Fitting an antibody to a charged helix on a DUF4242 protein

How do you cover a surface where charged and greasy side chains sit side by side? The site on this DUF4242 domain-containing protein is a helix with flanking loops, mixing lysine and arginine with isoleucine and aromatic rings. A binder has to shield the nonpolar parts while giving any charge it buries a substitute for water.

Target sequence: MTTQPFFMVYLENEKTPAFIHTTLDSAENEAKRLARIYKKKAFVLCSIKSFEINEFTISDCRPESDLPF

Starting antibody Fv: VH: EVQLVQSGAEVKKPGESLKISCKGSGYDFRYSDIGWVRQMPGKGLEWMGIIHMSYSLTRYSPSFQGQVTISADKSITTAYLQWSSLKASDTAMYYCARHTGPEGFDYWGQGTLVTVSS VL: DIVMTQTPLSSPVTLGQPASISCRSSQSLEDSDGDQLLSWLQQRPGQPPRLLIYDASTRFSGVPDRFSGSGAGTDFTLKISRVEAEDVGVYYCMQDYEVPVTFGGGTKVEIK

Here is the predicted structure of the unmutated complex.
Amino acid sequence: MTTQPFFMVYLENEKTPAFIHTTLDSAENEAKRLARIYKKKAFVLCSIKSFEINEFTISDCRPESDLPF
Amino acid sequence: EVQLVQSGAEVKKPGESLKISCKGSGYDFRYSDIGWVRQMPGKGLEWMGIIHMSYSLTRYSPSFQGQVTISADKSITTAYLQWSSLKASDTAMYYCARHTGPEGFDYWGQGTLVTVSS
Amino acid sequence: DIVMTQTPLSSPVTLGQPASISCRSSQSLEDSDGDQLLSWLQQRPGQPPRLLIYDASTRFSGVPDRFSGSGAGTDFTLKISRVEAEDVGVYYCMQDYEVPVTFGGGTKVEIK
Repeated sequence: MTTQPFFMVYLENEKTPAFIHTTLDSAENEAKRLARIYKKKAFVLCSIKSFEINEFTISDCRPESDLPF
Repeated sequence: EVQLVQSGAEVKKPGESLKISCKGSGYDFRYSDIGWVRQMPGKGLEWMGIIHMSYSLTRYSPSFQGQVTISADKSITTAYLQWSSLKASDTAMYYCARHTGPEGFDYWGQGTLVTVSS
Repeated sequence: DIVMTQTPLSSPVTLGQPASISCRSSQSLEDSDGDQLLSWLQQRPGQPPRLLIYDASTRFSGVPDRFSGSGAGTDFTLKISRVEAEDVGVYYCMQDYEVPVTFGGGTKVEIK
């Protein structure tokens, strides 16, 4: 069972993001909004991998498309 | 249901301090901003400034920079607008509104009427 | 600062007839993705503002389809296809393309 990727918006030099976006579009809209308001670089972060012990479930949450790096 | 509930009407004298509040509910406040908008009697809308509820980052309109303080208490999902010394010209209705992308100011508080008279 | 100019200042309309409100910005509100950072707000008498349209033409949730927005760049229009009694109030355009956020001067819609 594959886990869907989730996204977060990190505003440069600010606190660790805590809000989870379930779509890339939602995260991109928020990143643009914050960058415009606060004049700070905003990053869209995407989940790549998760790890759980044998007594736990392991989920792959990578996006379907290749990441630019 | 998204709601923004503001503190009640205020009657003040010039020179007095004041802090009014805007409490959000029905949404995750961490990922929205609260803006403050002034409406003087019989006049249009004026943006005063905005605060990010989680980061406590603020931006002010140049017209209001140094005239008011915008702050937040994220533990109770509340934003504040504060004057250290009120003027008669501060008599107005004050609205808070949630700012989100792409909608912008999508939900508004009921308003707080501030009356400053000698 | 981006100046927002609305016309007309007052729009008396016969019940059931259309109304049209114009908003012009002093610079383009189009972002690099082609989105138009222009909103329309309604303020009924004695009530707070309420979002009607965002991105120039997208109706906000719960807004009747008699309200429509159009335009791009610096010229925008709000139309009410058939004015109802509940549409009486003041309408504002707003830009959040850049800080400070600015509003048009408002257009009062009333039944004649």

Nothing here rests on a binding measurement: every structure and outcome is a prediction. Each mutant is compared with the reference, the best design up to that point. Numbering is sequential along each chain rather than by an antibody scheme. Antibody positions are labelled VH or VL, and numbered residues without a label belong to the target.

1. The first mutant combines VH I51V and VH Y55K in CDR-H2. The isoleucine only grazes Tyr38, while the tyrosine lies against Leu11, Glu14 and Lys15. Predicted binding is about the same, so the starting design remains the reference. Valine stays marginal, and lysine trades the ring's packing for a hydrogen bond to the Lys15 backbone, which may be a roughly even exchange.

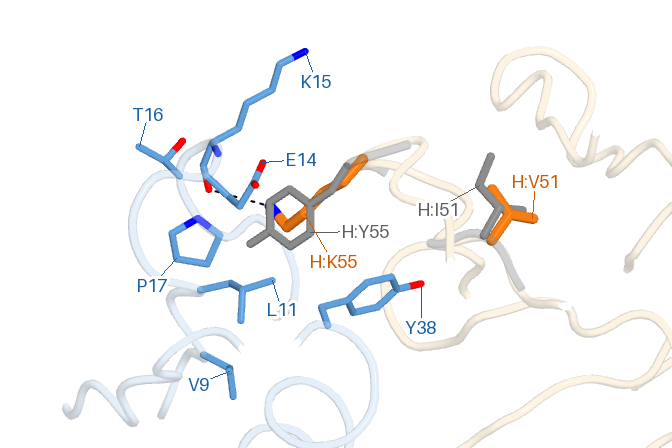
VH Y55K and VH I51V near Leu11, Glu14, Lys15 and Tyr38, with old side chains gray, new ones orange and target residues blue. Here and below, any dashes link polar atoms that lie close in one sampled model; only those that persist from model to model count as bonds in the text.

2. VH Y31H and VH D33E alter CDR-H1, where the tyrosine rests on Phe19 and the aspartate forms a salt bridge with Arg33 and a hydrogen bond with Tyr38. The pair is expected to hurt. The mutant cannot be placed reliably on the target, so its contacts offer no explanation and neither mutation can be singled out.

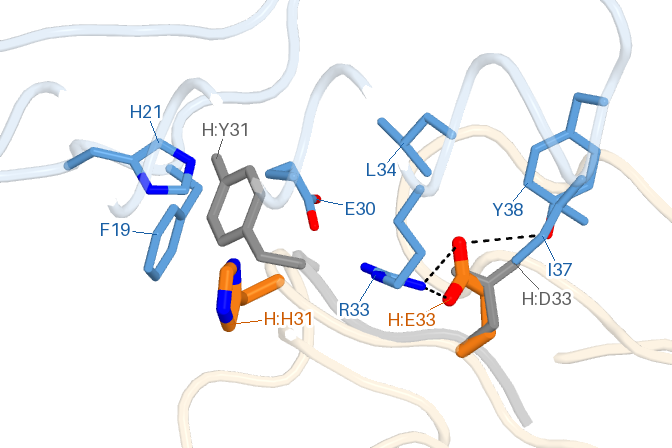
VH Y31H and VH D33E with target Phe19, Arg33 and Tyr38.

3. VH L57I comes with VH H99Y. The leucine touches Glu14, Tyr38 and Lys40, and the CDR-H3 histidine hydrogen-bonds to Arg33 through both backbone and side chain. The result is a predicted loss. The modelled binding position is too uncertain to interpret, though a larger ring beside Arg33 or altered branching beside Tyr38 could plausibly spoil the fit.

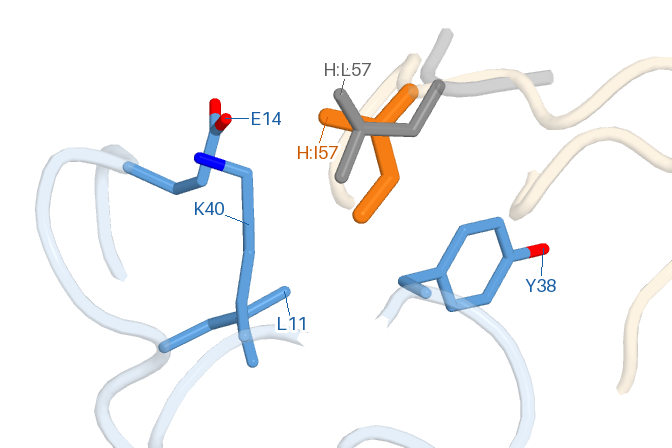
VH L57I with target Leu11, Glu14, Tyr38 and Lys40.

4. VL Y97F removes the hydroxyl from a CDR-L3 tyrosine whose backbone hydrogen-bonds to Arg36. The prediction hardly moves, and the reference stays. Phenylalanine keeps only a glancing contact with Arg36, suggesting that neither the hydroxyl nor that backbone bond contributes much.

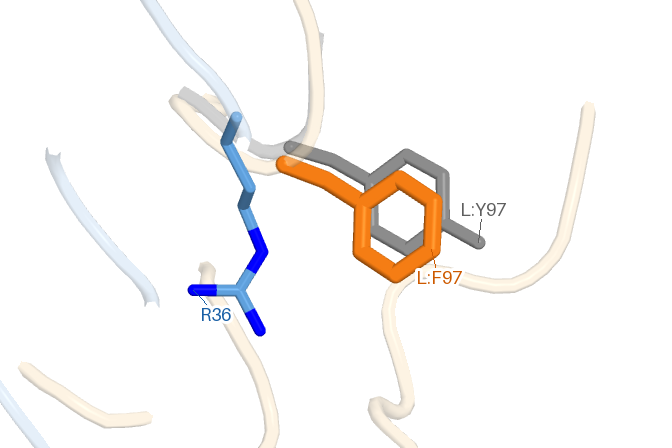
VL Y97F beside target Arg36.

5. VH Y31N replaces the ring resting on Phe19 with a small amide. This brings a predicted gain, and the mutant becomes the reference. Asparagine still meets Phe19, and in the neighbouring loop VH Tyr55 acquires a hydrogen bond to the Val9 backbone. A compact polar residue may let these loops settle more comfortably against the target.

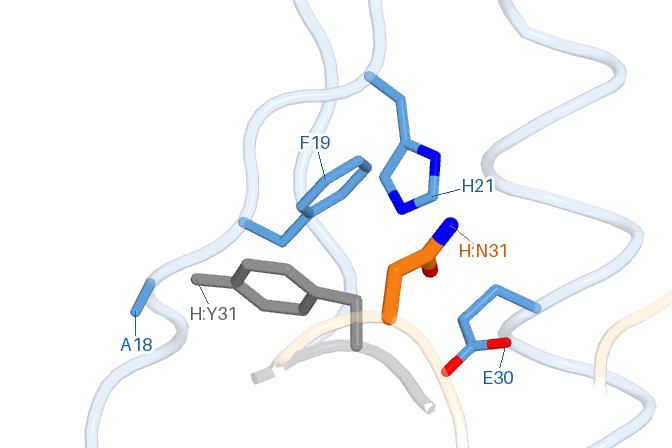
VH Y31N with target Ala18, Phe19, His21 and Glu30.

6. VH Y55E is paired with VL D31N. The tyrosine bonds to the Val9 backbone and covers Leu11, Glu14 and Lys15, while the CDR-L1 aspartate forms salt bridges with Lys32 and Arg36. Together they give a predicted loss. Glutamate touches only Glu14, asparagine just brushes Lys32, and Arg36 swaps its backbone partner from VL Tyr97 to VL Asp96. Reduced packing, adjacent acids and missing salt bridges could each contribute.

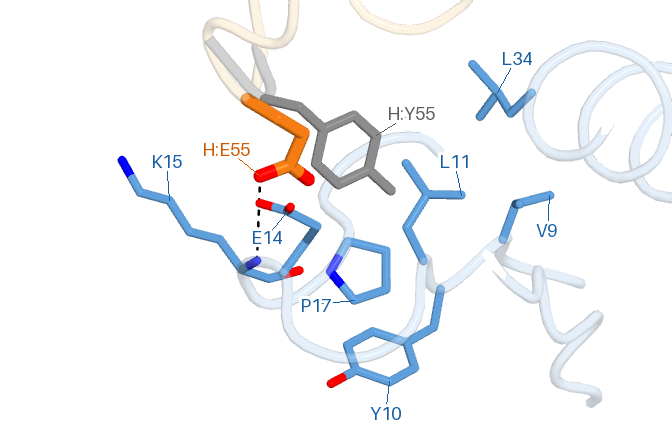
VH Y55E among target Val9, Leu11, Glu14 and Lys15.

7. VH N31L exchanges the asparagine against Phe19 for a nonpolar residue of similar size. The mutation is expected to hurt, so asparagine stays. Leucine touches Phe19 and Glu30 and bonds to Arg33 through its backbone, although VL Tyr97 loses its packing against Arg36. Extra local contacts need not pay off: perhaps placing hydrocarbon beside charged Glu30 costs more than it returns.

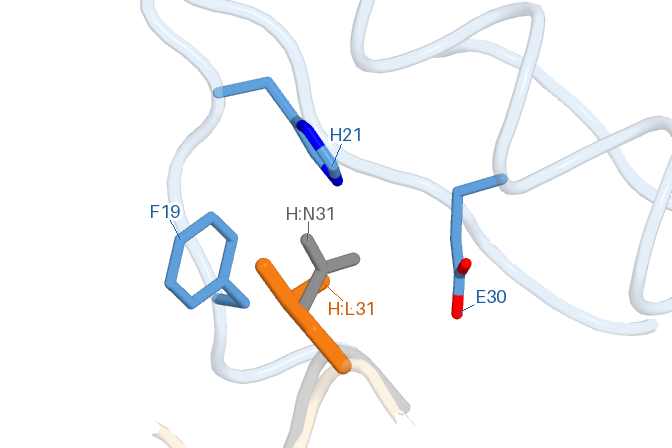
VH N31L with target Phe19, His21 and Glu30.

8. VH Y55L and VH H99F replace the tyrosine spanning Val9, Leu11, Glu14 and Lys15 and the histidine bonded to Arg33. A predicted loss follows. Leucine contacts Leu34 instead, while phenylalanine lies against Arg33 and Ile37 without hydrogen bonding. Nonpolar contact seems a poor substitute for the original interactions, though the cost cannot be divided between the mutations.

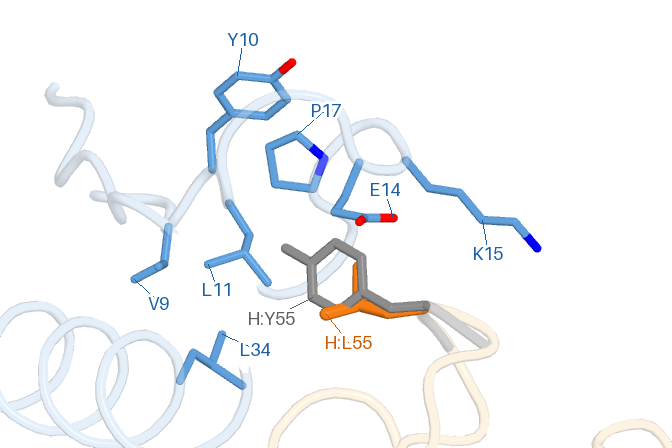
VH Y55L with target Val9, Leu11, Glu14, Lys15 and Leu34.

9. VH T58Y accompanies VL Y97I. The threonine scarcely reaches Tyr38, and the tyrosine leans on Arg36 and bonds to it through the backbone. The predicted effect is neutral, and neither mutation is kept. The new VH ring remains peripheral to Tyr38 and isoleucine only skims Arg36, again suggesting that VL position 97 is tolerant.

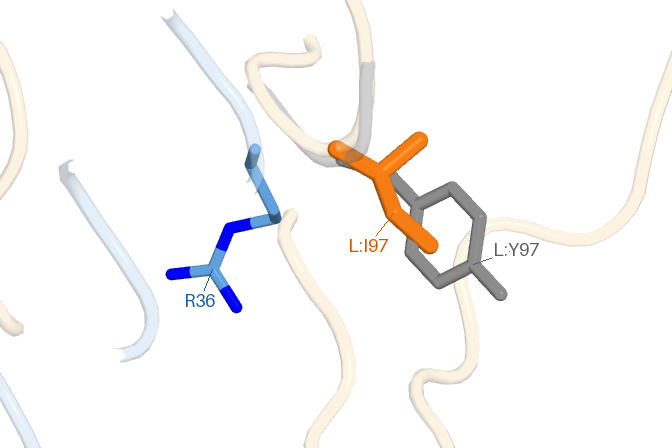
VL Y97I beside target Arg36.

10. VH G101A and VL V101F enlarge a residue in each CDR3. The glycine sits at the fringe of Asn29, Glu30 and Arg33, and the valine has no consistent target contact. These mutations are expected to help, and both enter the reference. Alanine now fits against Asn29 and Arg33, while phenylalanine reaches Ile37. They probably fill spare room along the helix, though either could account for the benefit.

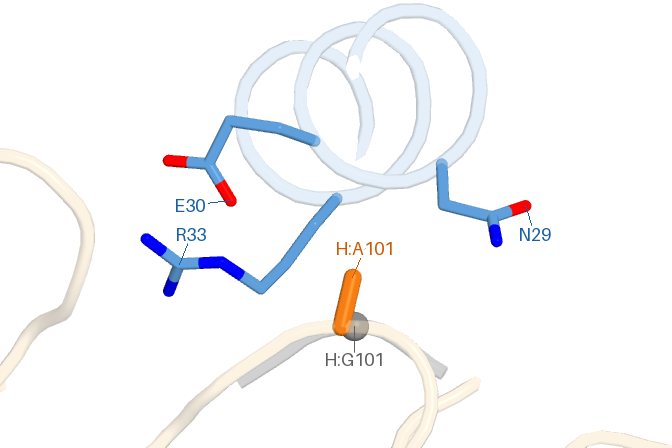
VH G101A with target Asn29, Glu30 and Arg33.

11. VH R30V shortens the CDR-H1 arginine that lies against Ala18. The outcome is a predicted loss. Valine makes no lasting contact with the target, and the bond from VH Tyr55 to Val9 also disappears. A short, branched side chain apparently cannot span the distance to this target loop.

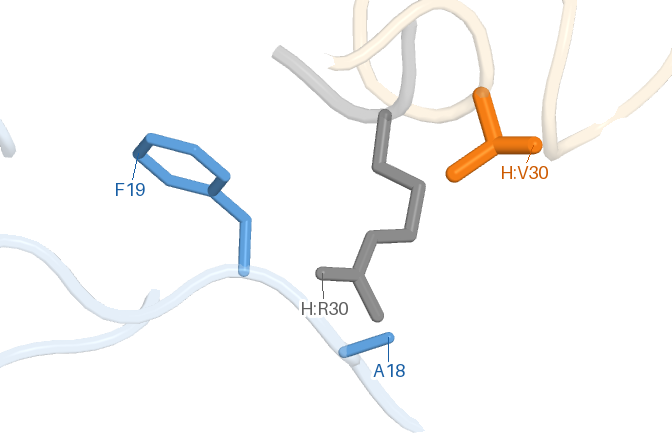
VH R30V near target Ala18 and Phe19.

12. VH S54Y is combined with VH T100G. The serine's backbone hydrogen-bonds to Lys15, while the threonine only brushes Arg33. This mutant shows a predicted gain and takes over as the reference. Tyrosine retains the backbone bond, lies across Lys15 and Ala18, and adds a hydrogen bond to the Thr16 backbone. Glycine stays marginal, and VH Tyr55 gives up its bond to Val9. The ring's wider footprint is a plausible cause, but glycine could also help by relaxing CDR-H3.

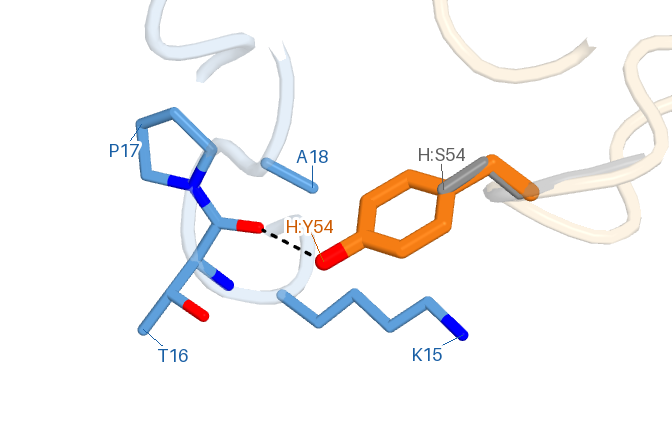
VH S54Y with target Lys15, Thr16, Pro17 and Ala18.

13. VL D31L puts a hydrocarbon in place of the aspartate that pairs with Lys32 and Arg36. Predicted binding is essentially unchanged, so aspartate is retained. Leucine rests against Arg36, which gains a hydrogen bond from the VL Asp96 backbone. These contacts may offset the missing salt bridges, especially with VL Asp33 and VL Asp35 still available to Lys32.

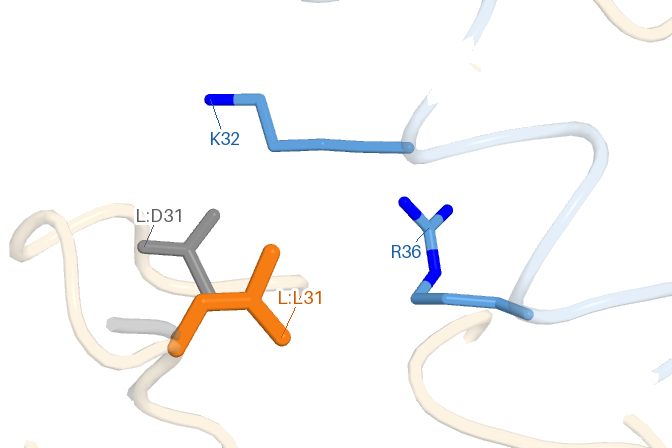
VL D31L with target Lys32 and Arg36.

14. VH D33S and VH Y55D change the aspartate holding Arg33 and Tyr38 and the tyrosine covering Leu11, Glu14 and Lys15. The combination is expected to hurt. Serine hydrogen-bonds to Arg33 and Tyr38 but cannot form a salt bridge, and the new aspartate touches Lys15 while sitting close to negatively charged Glu14. Elsewhere some packing is added, but hydrogen bonds to Ala18 and Tyr38 are lost. Weaker attraction and new repulsion are both plausible causes.

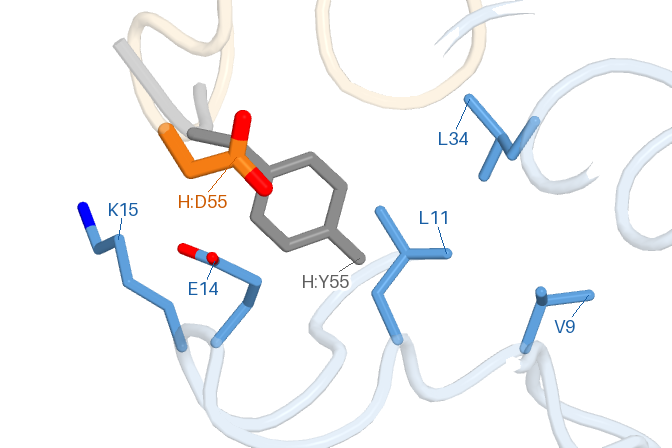
VH Y55D among target Leu11, Glu14 and Lys15.

15. VH R30Q comes with VL F101L. In the current reference the arginine touches Ala18 and hydrogen-bonds to its backbone, and the phenylalanine meets Ile37. The pair produces a predicted loss. Glutamine keeps the Ala18 contact without the bond, and leucine has no stable hold on the target. Insufficient reach could be the problem at either position.

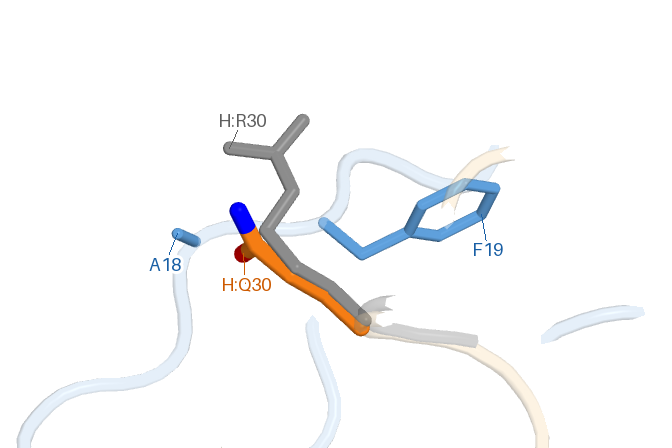
VH R30Q near target Ala18 and Phe19.

16. VH A101S adds a hydroxyl to the alanine tucked against Asn29 and Arg33. The prediction is level with the reference, which keeps alanine. Serine preserves the packing and hydrogen-bonds to the backbone and side chain of Glu30. Those bonds may simply repay the cost of taking the polar groups out of water.

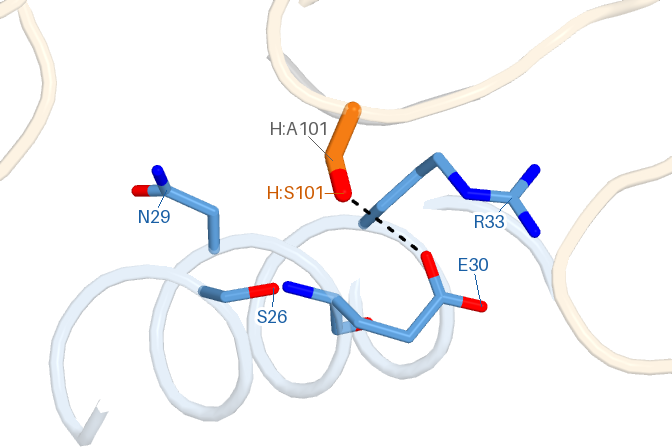
VH A101S with target Asn29, Glu30 and Arg33.

17. VH R59K changes an arginine that lies over Ile37 and Tyr38 and hydrogen-bonds to the Ile37 backbone. No appreciable change is predicted, and arginine stays. Lysine drops the bond but still covers both residues, so the long side chain's packing probably matters more than the bond at its tip.

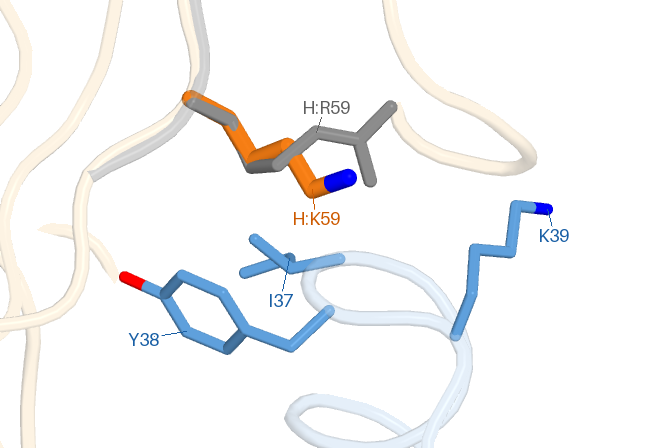
VH R59K with target Ile37, Tyr38 and Lys39.

The best design overall is mutant 12, which carries VH Y31N, VH S54Y, VH T100G, VH G101A and VL V101F. It shows a large predicted gain over the start, and its interface is modelled with confidence.

Final sequence: VH: EVQLVQSGAEVKKPGESLKISCKGSGYDFRNSDIGWVRQMPGKGLEWMGIIHMYYSLTRYSPSFQGQVTISADKSITTAYLQWSSLKASDTAMYYCARHGAPEGFDYWGQGTLVTVSS VL: DIVMTQTPLSSPVTLGQPASISCRSSQSLEDSDGDQLLSWLQQRPGQPPRLLIYDASTRFSGVPDRFSGSGAGTDFTLKISRVEAEDVGVYYCMQDYEVPFTFGGGTKVEIK

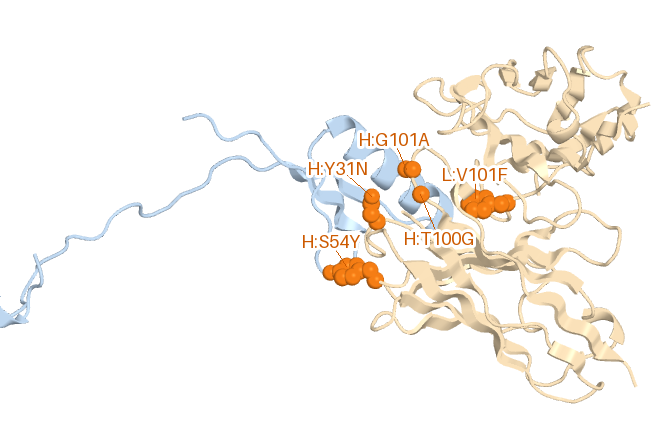
The whole final complex, with the target pale blue, the binder pale orange and side chains that differ from the start as orange spheres.

What does this target want from a binder? Along the helix, the predictions favor polar partners for Arg33 and nonpolar cover for Ile37. VH Asp33 and VH His99 supply the charge and hydrogen bonds for Arg33, and every mutant that changes either fares worse, although always alongside another mutation. A small alanine or serine fits at VH 101. Ile37 is covered by VH Ile50, VL Val99 and VL Phe101, while Tyr38 meets VH His52, VH Leu57 and a long arginine or lysine at VH 59. The CDR-L1 aspartates complement Lys32 and Arg36, with room for substitution at VL 31 and nearby VL 97.

Along the target loop from Glu14 to Phe19, the predictions favor arginine's reach at VH 30, a compact polar asparagine at VH 31, and tyrosines at VH 54 and VH 55, with lysine apparently tolerated at the latter. They argue against valine at VH 30 and leucine or tyrosine at VH 31. More tentatively, since the evidence comes from paired mutations, they also disfavor an acid or leucine at VH 55 and shrinking the phenylalanine at VL 101.